Client: The target is a DUF465 domain-containing protein from a Deltaproteobacteria bacterium, with this sequence: MEKYDLMLIEKLIPKDQELRKYYEEHLHFKELIHQLDQKPYLTPREEMRRKELKKRKLAGKDRIEAILSQYRRNAQRTY
The binder is a nanobody, numbered straight along its chain, and it starts as: DVQLVESGGGLVQPGGSLRLSCAASESISSIYMMAWYRQGPGEQRELVAVIFKSGGTSYADSVKGRFTISRDNAKNMVYLLMSNLRPEDTAVYYCNRRSFGPWGQGTQVTVSS

Backbone model:
Amino acid sequence: MEKYDLMLIEKLIPKDQELRKYYEEHLHFKELIHQLDQKPYLTPREEMRRKELKKRKLAGKDRIEAILSQYRRNAQRTY
Amino acid sequence: DVQLVESGGGLVQPGGSLRLSCAASESISSIYMMAWYRQGPGEQRELVAVIFKSGGTSYADSVKGRFTISRDNAKNMVYLLMSNLRPEDTAVYYCNRRSFGPWGQGTQVTVSS
């Protein structure tokens, strides 16, 4: 997640339930990946799980960015 | 999982102030997002204030300028300072790291005119 997007997300969380749900999910995947990364060794099954979590995190990030793009377009329209 | 216990609620006059406390059972320094929610009589639970690991804060429009969320990582505490309270702020207040459960008992805030 790019840091410029984080500032906008933080402002919108109280107002946008859909964005909040995707952001909470993003944080959850980040935590699960971190737990795996704390291990000195991953089994092949754990490696596959880590890759799956990273794919789901990326897909969720893309959804978040689509929502943010809509807010940025609306802001430009009202300048 | 981190256990969260709310306290500090009470009965207050309109225009008054209260500080709510949220005690965490474990370190909160690594938690990305902590929030206060409230649920009034017959209403759905709504987000009130959020504090992020970055130190950033965000508020529902209904409480901007009146409420302040803060945290003390050394004490594992999150606070909600409520000022200029109004009858519509009457609710059970909850702290949580997510918008879904489990929820604690909450702390009742009653603003009576």
Where do the two meet?

Consultant: On the target's helices, along a surface that mixes acids (E10, E24, E25, E31), bases (R20, K21, K30) and greasier residues (I13, P14, L27). In the starting nanobody, CDR1 places Y32 against L27 and K30, and M33 against E24. CDR2 brings F52 to E10 and I13, while S54 and S58 hydrogen-bond to E10. In CDR3, R97 and R98 both form salt bridges with E31, and S99 hydrogen-bonds to E24. The framework residue L47 covers I13, P14 and R20. All of this, the structures and the verdicts on binding alike, is computed by a model and not measured in a laboratory.

Client: The first design carries two replacements, Y59W in CDR2 and R98N in CDR3. How does it compare with the start?

Consultant: It is predicted to bind better, and becomes the reference. W59 only grazes the target's P14, as Y59 did. R98 gives up its salt bridge with E31, and N98 lightly touches E24 instead. Elsewhere, the binder's Y37 gains a hydrogen bond to E24, L47 loses I13, and K64 no longer sits near the like-charged K15. Since the two replacements arrive together, neither can be credited alone.

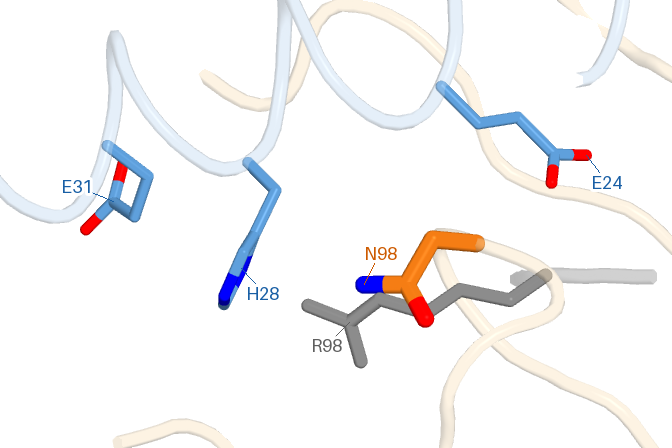
R98N beside the target's E24, H28 and E31, with the old side chain in gray, the new one in orange and the target's residues in blue. The close-ups each come from a single predicted structure, whose polar contacts are dashed; the text goes by what most predictions agree on, which may be fewer bonds.

Client: Next is S99R, also in CDR3. Does arginine suit a spot beside E24?

Consultant: The predicted effect is negative, so the reference stays. S99 bonds to E24 twice, through its backbone and through its side chain. With R99 the model no longer settles on a clear arrangement of the complex, so no new contacts can be read. Opposite charge alone doesn't rescue the position; the likely problem is arginine's size where a small residue fits.

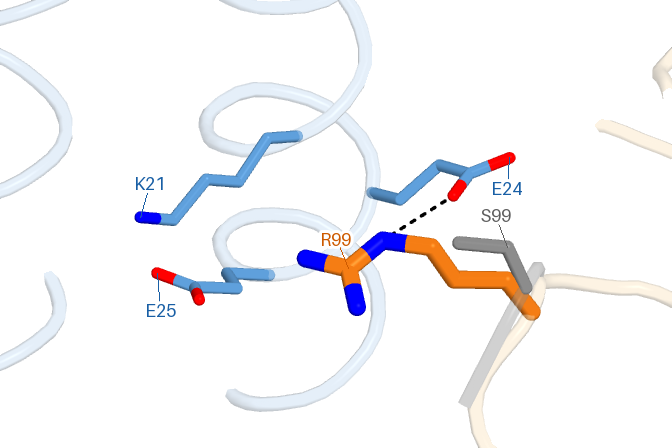
S99R, with the target's K21, E24 and E25.

Client: What about R97H, two positions earlier in the same loop?

Consultant: This design is predicted to bind worse than the reference, which is kept. R97 holds a salt bridge with the target's E31. Histidine is shorter and mostly uncharged at neutral pH, so it probably can't replace that pairing, and the model finds no reliable placement for the altered binder.

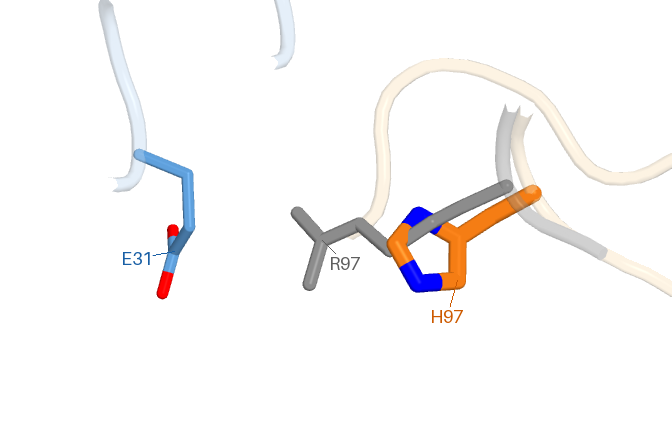
R97H, with the target's E31.

Client: And F100Y, which adds a hydroxyl to an aromatic ring in CDR3?

Consultant: The predicted effect is neutral, and F100 stays in the reference. Both rings lie against the target's E24, E25 and H28. L47 regains contact with I13, but that brings no clear predicted gain.

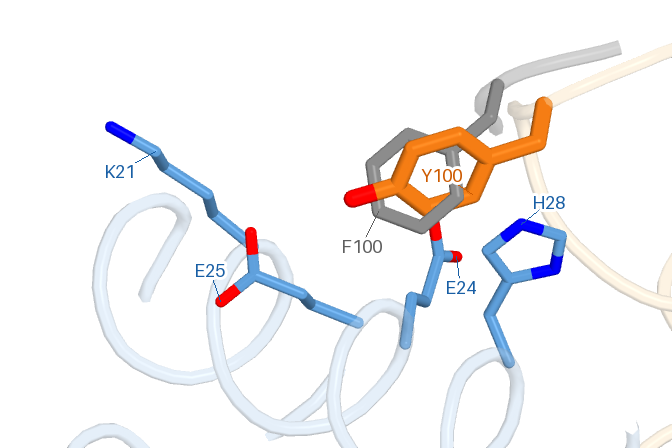
F100Y, with the target's K21, E24, E25 and H28.

Client: Now CDR1. What does M33K do, putting a positive charge near E24?

Consultant: It is predicted to bind far worse, and the reference is unchanged. M33 rests against E24 with an uncharged, flexible side chain. Lysine is of similar length but charged, and the model loses any dependable arrangement of the complex. The likely cost is placing a charge where a greasy chain sits, even with an acid close by.

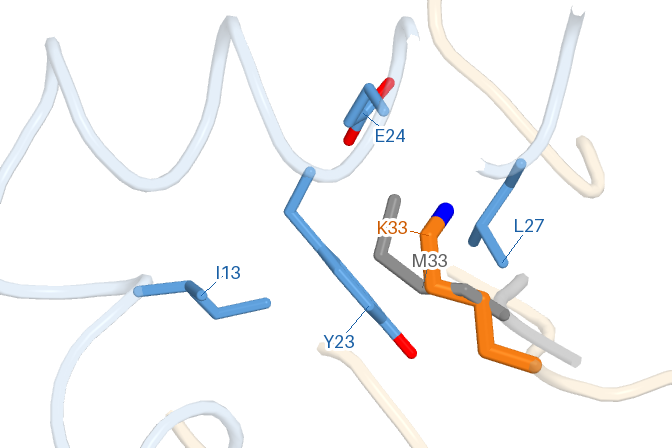
M33K, with the target's I13, Y23, E24 and L27.

Client: Back to position 99. Does S99M, long and greasy, do anything useful?

Consultant: No, the predicted effect is negative, and S99 remains. Methionine's side chain can't form the hydrogen bond that serine's makes to E24, and it is bulkier too. Again the model offers no trustworthy placement, so the fate of the backbone bond is unknown.

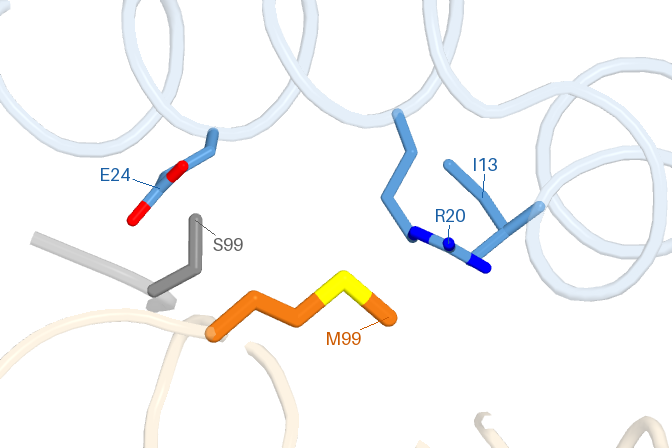
S99M, with the target's I13, R20 and E24.

Client: Then S99N keeps the side chain polar. Is that enough?

Consultant: Apparently not: it is predicted to bind worse than the reference, which stands. Asparagine can hydrogen-bond, yet the modelled complex becomes uncertain here as well. Arginine, methionine and asparagine differ in charge and polarity but are all larger than serine, so size is the simplest shared explanation.

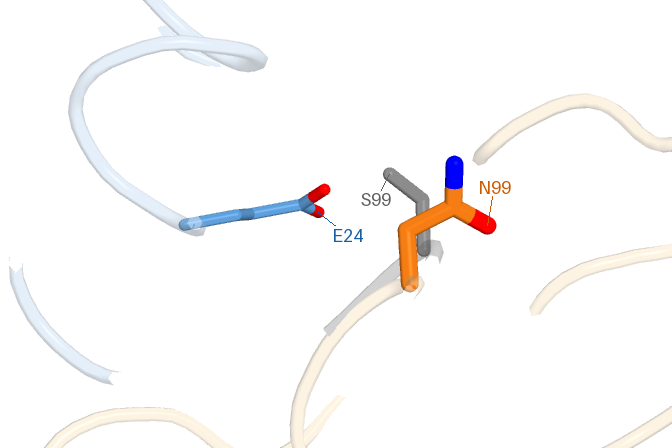
S99N, with the target's E24.

Client: Y32E swaps an aromatic ring in CDR1 for an acid. How does that fare?

Consultant: The predicted effect is positive, and E32 joins the reference. Y32 touches L27 and K30 and hydrogen-bonds to K30. E32 keeps contact with L27 and forms a salt bridge with K30. Pairing an acid with the target's lysine is a plausible reason for the gain. V50 also comes to rest against P14.

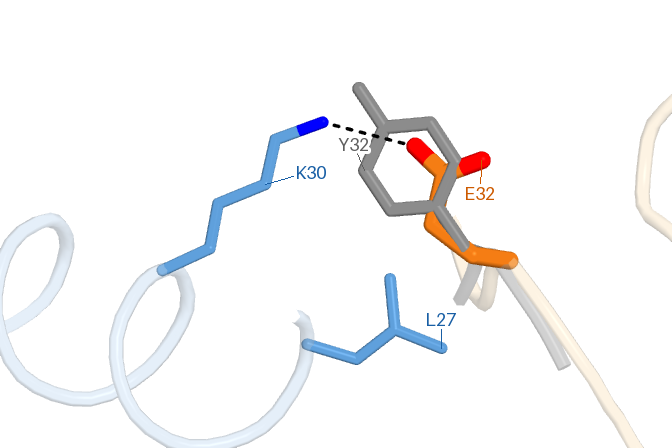
Y32E, with the target's L27 and K30.

Client: On that new reference, what does S58Q do in CDR2?

Consultant: It is predicted to bind far worse, and is dropped. The S58 side chain hydrogen-bonds to the backbone of E10 and touches P14. Q58 still lies against both residues but without that bond, and the whole binder shifts. S54 loses its hydrogen bond to E10, and V50 loses P14. Glutamine's extra length probably forces the shift.

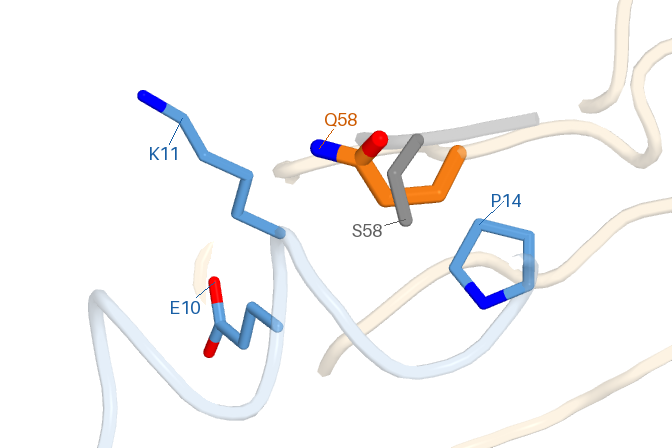
S58Q, with the target's E10, K11 and P14.

Client: F100Y comes up again, this time alongside E32. Does the answer change?

Consultant: It does: the predicted effect is now positive, and Y100 enters the reference. In this setting F100 touches only E24, while Y100 reaches E24, E25 and H28. M33 gains L27, L47 gains I13 and R97 lies against E31, though V50 leaves P14. The same replacement made no difference earlier, so its value seems to depend on the surrounding sequence.

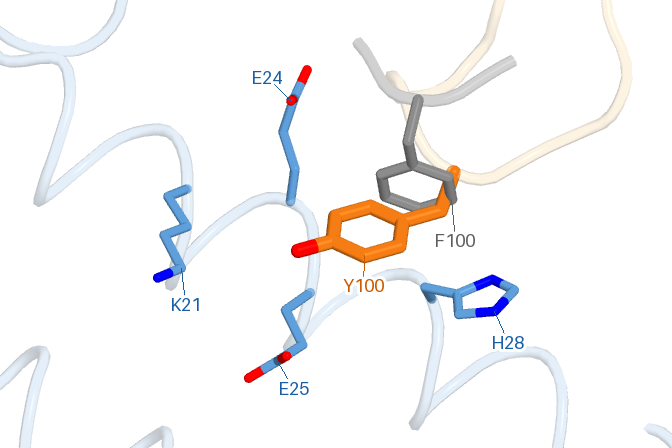
F100Y in the design carrying E32, with the target's K21, E24, E25 and H28.

Client: M33F keeps position 33 greasy but makes it aromatic. Better or worse?

Consultant: Far worse, by prediction, so M33 stays. F33 touches the same Y23, E24 and L27 as methionine, so its own contacts don't explain the drop. The losses are nearby: L47 leaves I13 and R97 no longer lies against E31. A rigid ring may fit less well here than a slim, flexible chain.

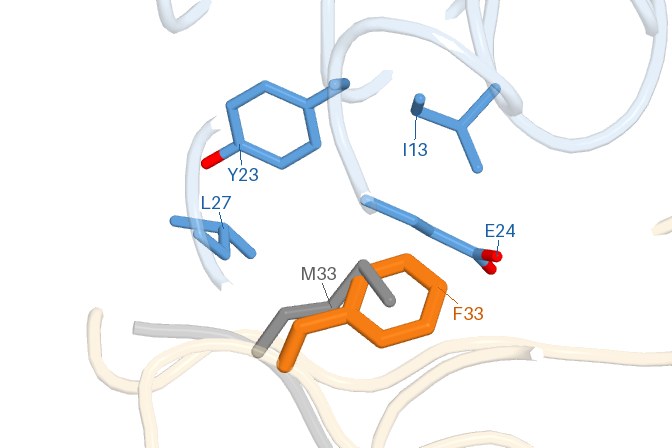
M33F, with the target's Y23, E24, L27 and I13.

Client: G101A adds a single methyl group at the end of CDR3. Does so small a replacement register?

Consultant: Yes, it is predicted to bind better, and A101 is carried forward. G101 has no lasting contact with the target, and A101 merely brushes H28. The clearer change is next door, where the side chain of Y100 gains a hydrogen bond to the backbone of K21. Alanine may steady the loop, but the contacts can't prove that.

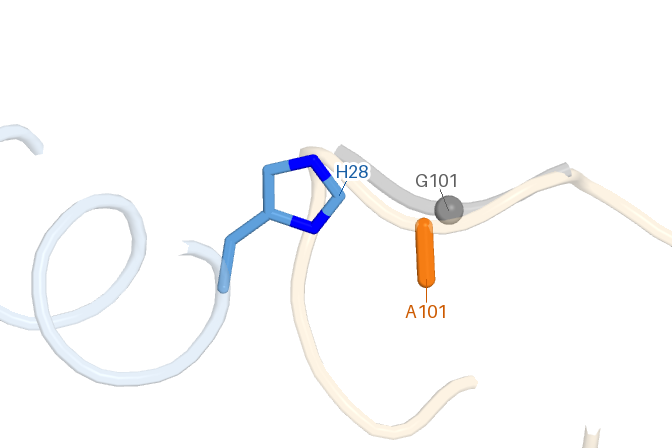
G101A, with the target's H28.

Client: Y100T keeps a hydroxyl but removes the ring. What happens?

Consultant: The predicted effect is strongly negative, and Y100 is kept. T100 has no steady contact with the target, so the bond to K21's backbone and the contacts with E24, E25 and H28 all go. M33 loses L27, L47 loses I13 and R97 loses its packing on E31; V50 regaining P14 doesn't compensate. Threonine is probably too small to cover this surface.

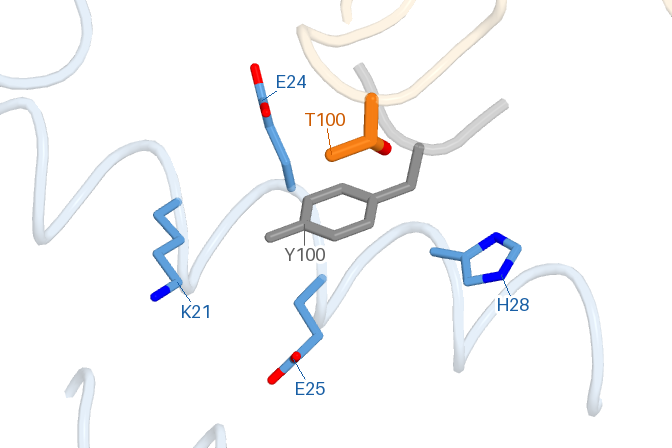
Y100T, with the target's K21, E24, E25 and H28.

Client: Does W59Y, which restores the starting residue in CDR2, matter?

Consultant: The predicted effect is about nil, and W59 stays in the reference for now. Either ring only skims P14. D1 moves near the like-charged E31, with no evident penalty.

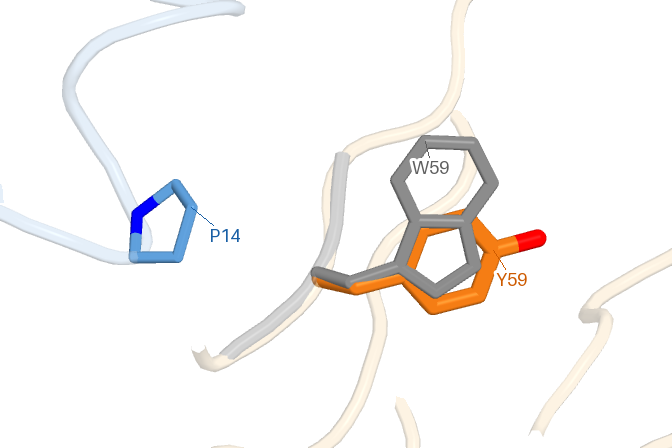
W59Y, with the target's P14.

Client: The next design has three replacements: G56K in CDR2, and S99Y and Y100H in CDR3. How does the set do?

Consultant: It is predicted to bind far worse than the reference, which holds. K56 makes only glancing contact with M7 and E10. Y99 loses both hydrogen bonds to E24, and H100 keeps H28 but loses K21, E24 and E25. L47 and R97 also lose contacts, with I13 and E31. The lost CDR3 contacts are a likely cause, but the blame can't be divided among the three.

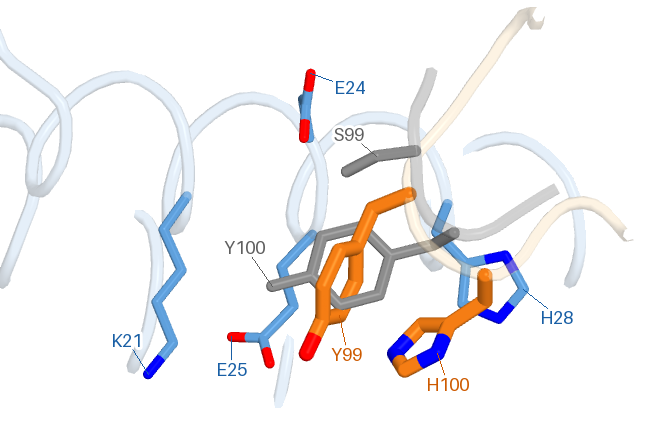
S99Y and Y100H, with the target's K21, E24, E25 and H28.

Client: Another triple, all in CDR2: G56N, S58G and W59Y. What does it do?

Consultant: The predicted effect is positive, and all three enter the reference. G56 only grazed E10, whereas N56 hydrogen-bonds to it. G58 gives up serine's bond to E10's backbone and just touches P14, as does Y59. Y100 gains contact with K21, while L47 loses I13 and P14, and D61 loses a salt bridge with K15. The new bond from N56 may offset the one lost at 58, but the gain belongs to the set.

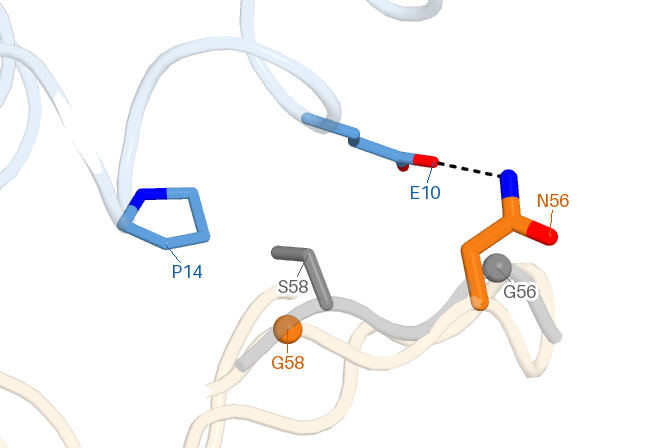
G56N and S58G, with the target's E10 and P14.

Client: Last, N98F in CDR3. Does a large ring help there?

Consultant: No, it is predicted to bind far worse, and N98 stays. F98 actually touches more of the target, adding L27 and H28 to E24. But R97 loses its packing on E31, Y100 loses both its bond and its contact with K21, and D1 ends up near the like-charged E31. The bulky ring probably disturbs its neighbours.

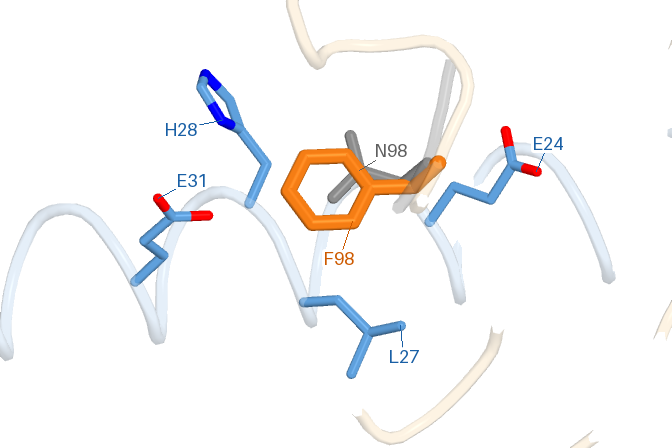
N98F, with the target's E24, L27, H28 and E31.

Client: Which design finishes as the best?

Consultant: The one with G56N, S58G and W59Y, built on R98N, Y32E, F100Y and G101A. It is predicted to bind far better than the start, with a confidently modelled interface, and its sequence is: DVQLVESGGGLVQPGGSLRLSCAASESISSIEMMAWYRQGPGEQRELVAVIFKSGNTGYADSVKGRFTISRDNAKNMVYLLMSNLRPEDTAVYYCNRNSYAPWGQGTQVTVSS

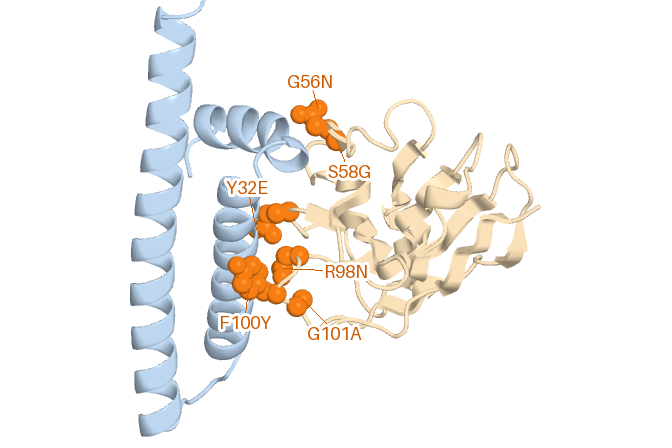
The whole final complex, with the target in pale blue, the nanobody in pale orange and the side chains that differ from the start as orange spheres.

Client: So what does this target want from a binder?

Consultant: The predictions favor matching its charges and keeping CDR3 closely fitted. At 32, an acid suits K30. At 97, arginine suits E31, and histidine does not. Position 33 favors methionine's slim, greasy chain over lysine or phenylalanine. Position 99 favors small serine, bonded to E24; every larger residue tried there fares worse, though tyrosine was tried only in a set. Position 100 favors a broad aromatic ring over E24, E25 and H28. Tyrosine's advantage over phenylalanine depends on the background, and threonine fails.

At 98, asparagine is preferred to phenylalanine, but its advantage over arginine is untested alone. Alanine at 101 helps, for reasons the contacts only partly show. In CDR2, long glutamine at 58 is to be avoided, while N56 with G58 looks favorable only as part of a set. Position 59 seems indifferent to tyrosine or tryptophan. Above all, the predictions warn against bulk that adds contacts of its own while costing its neighbours theirs.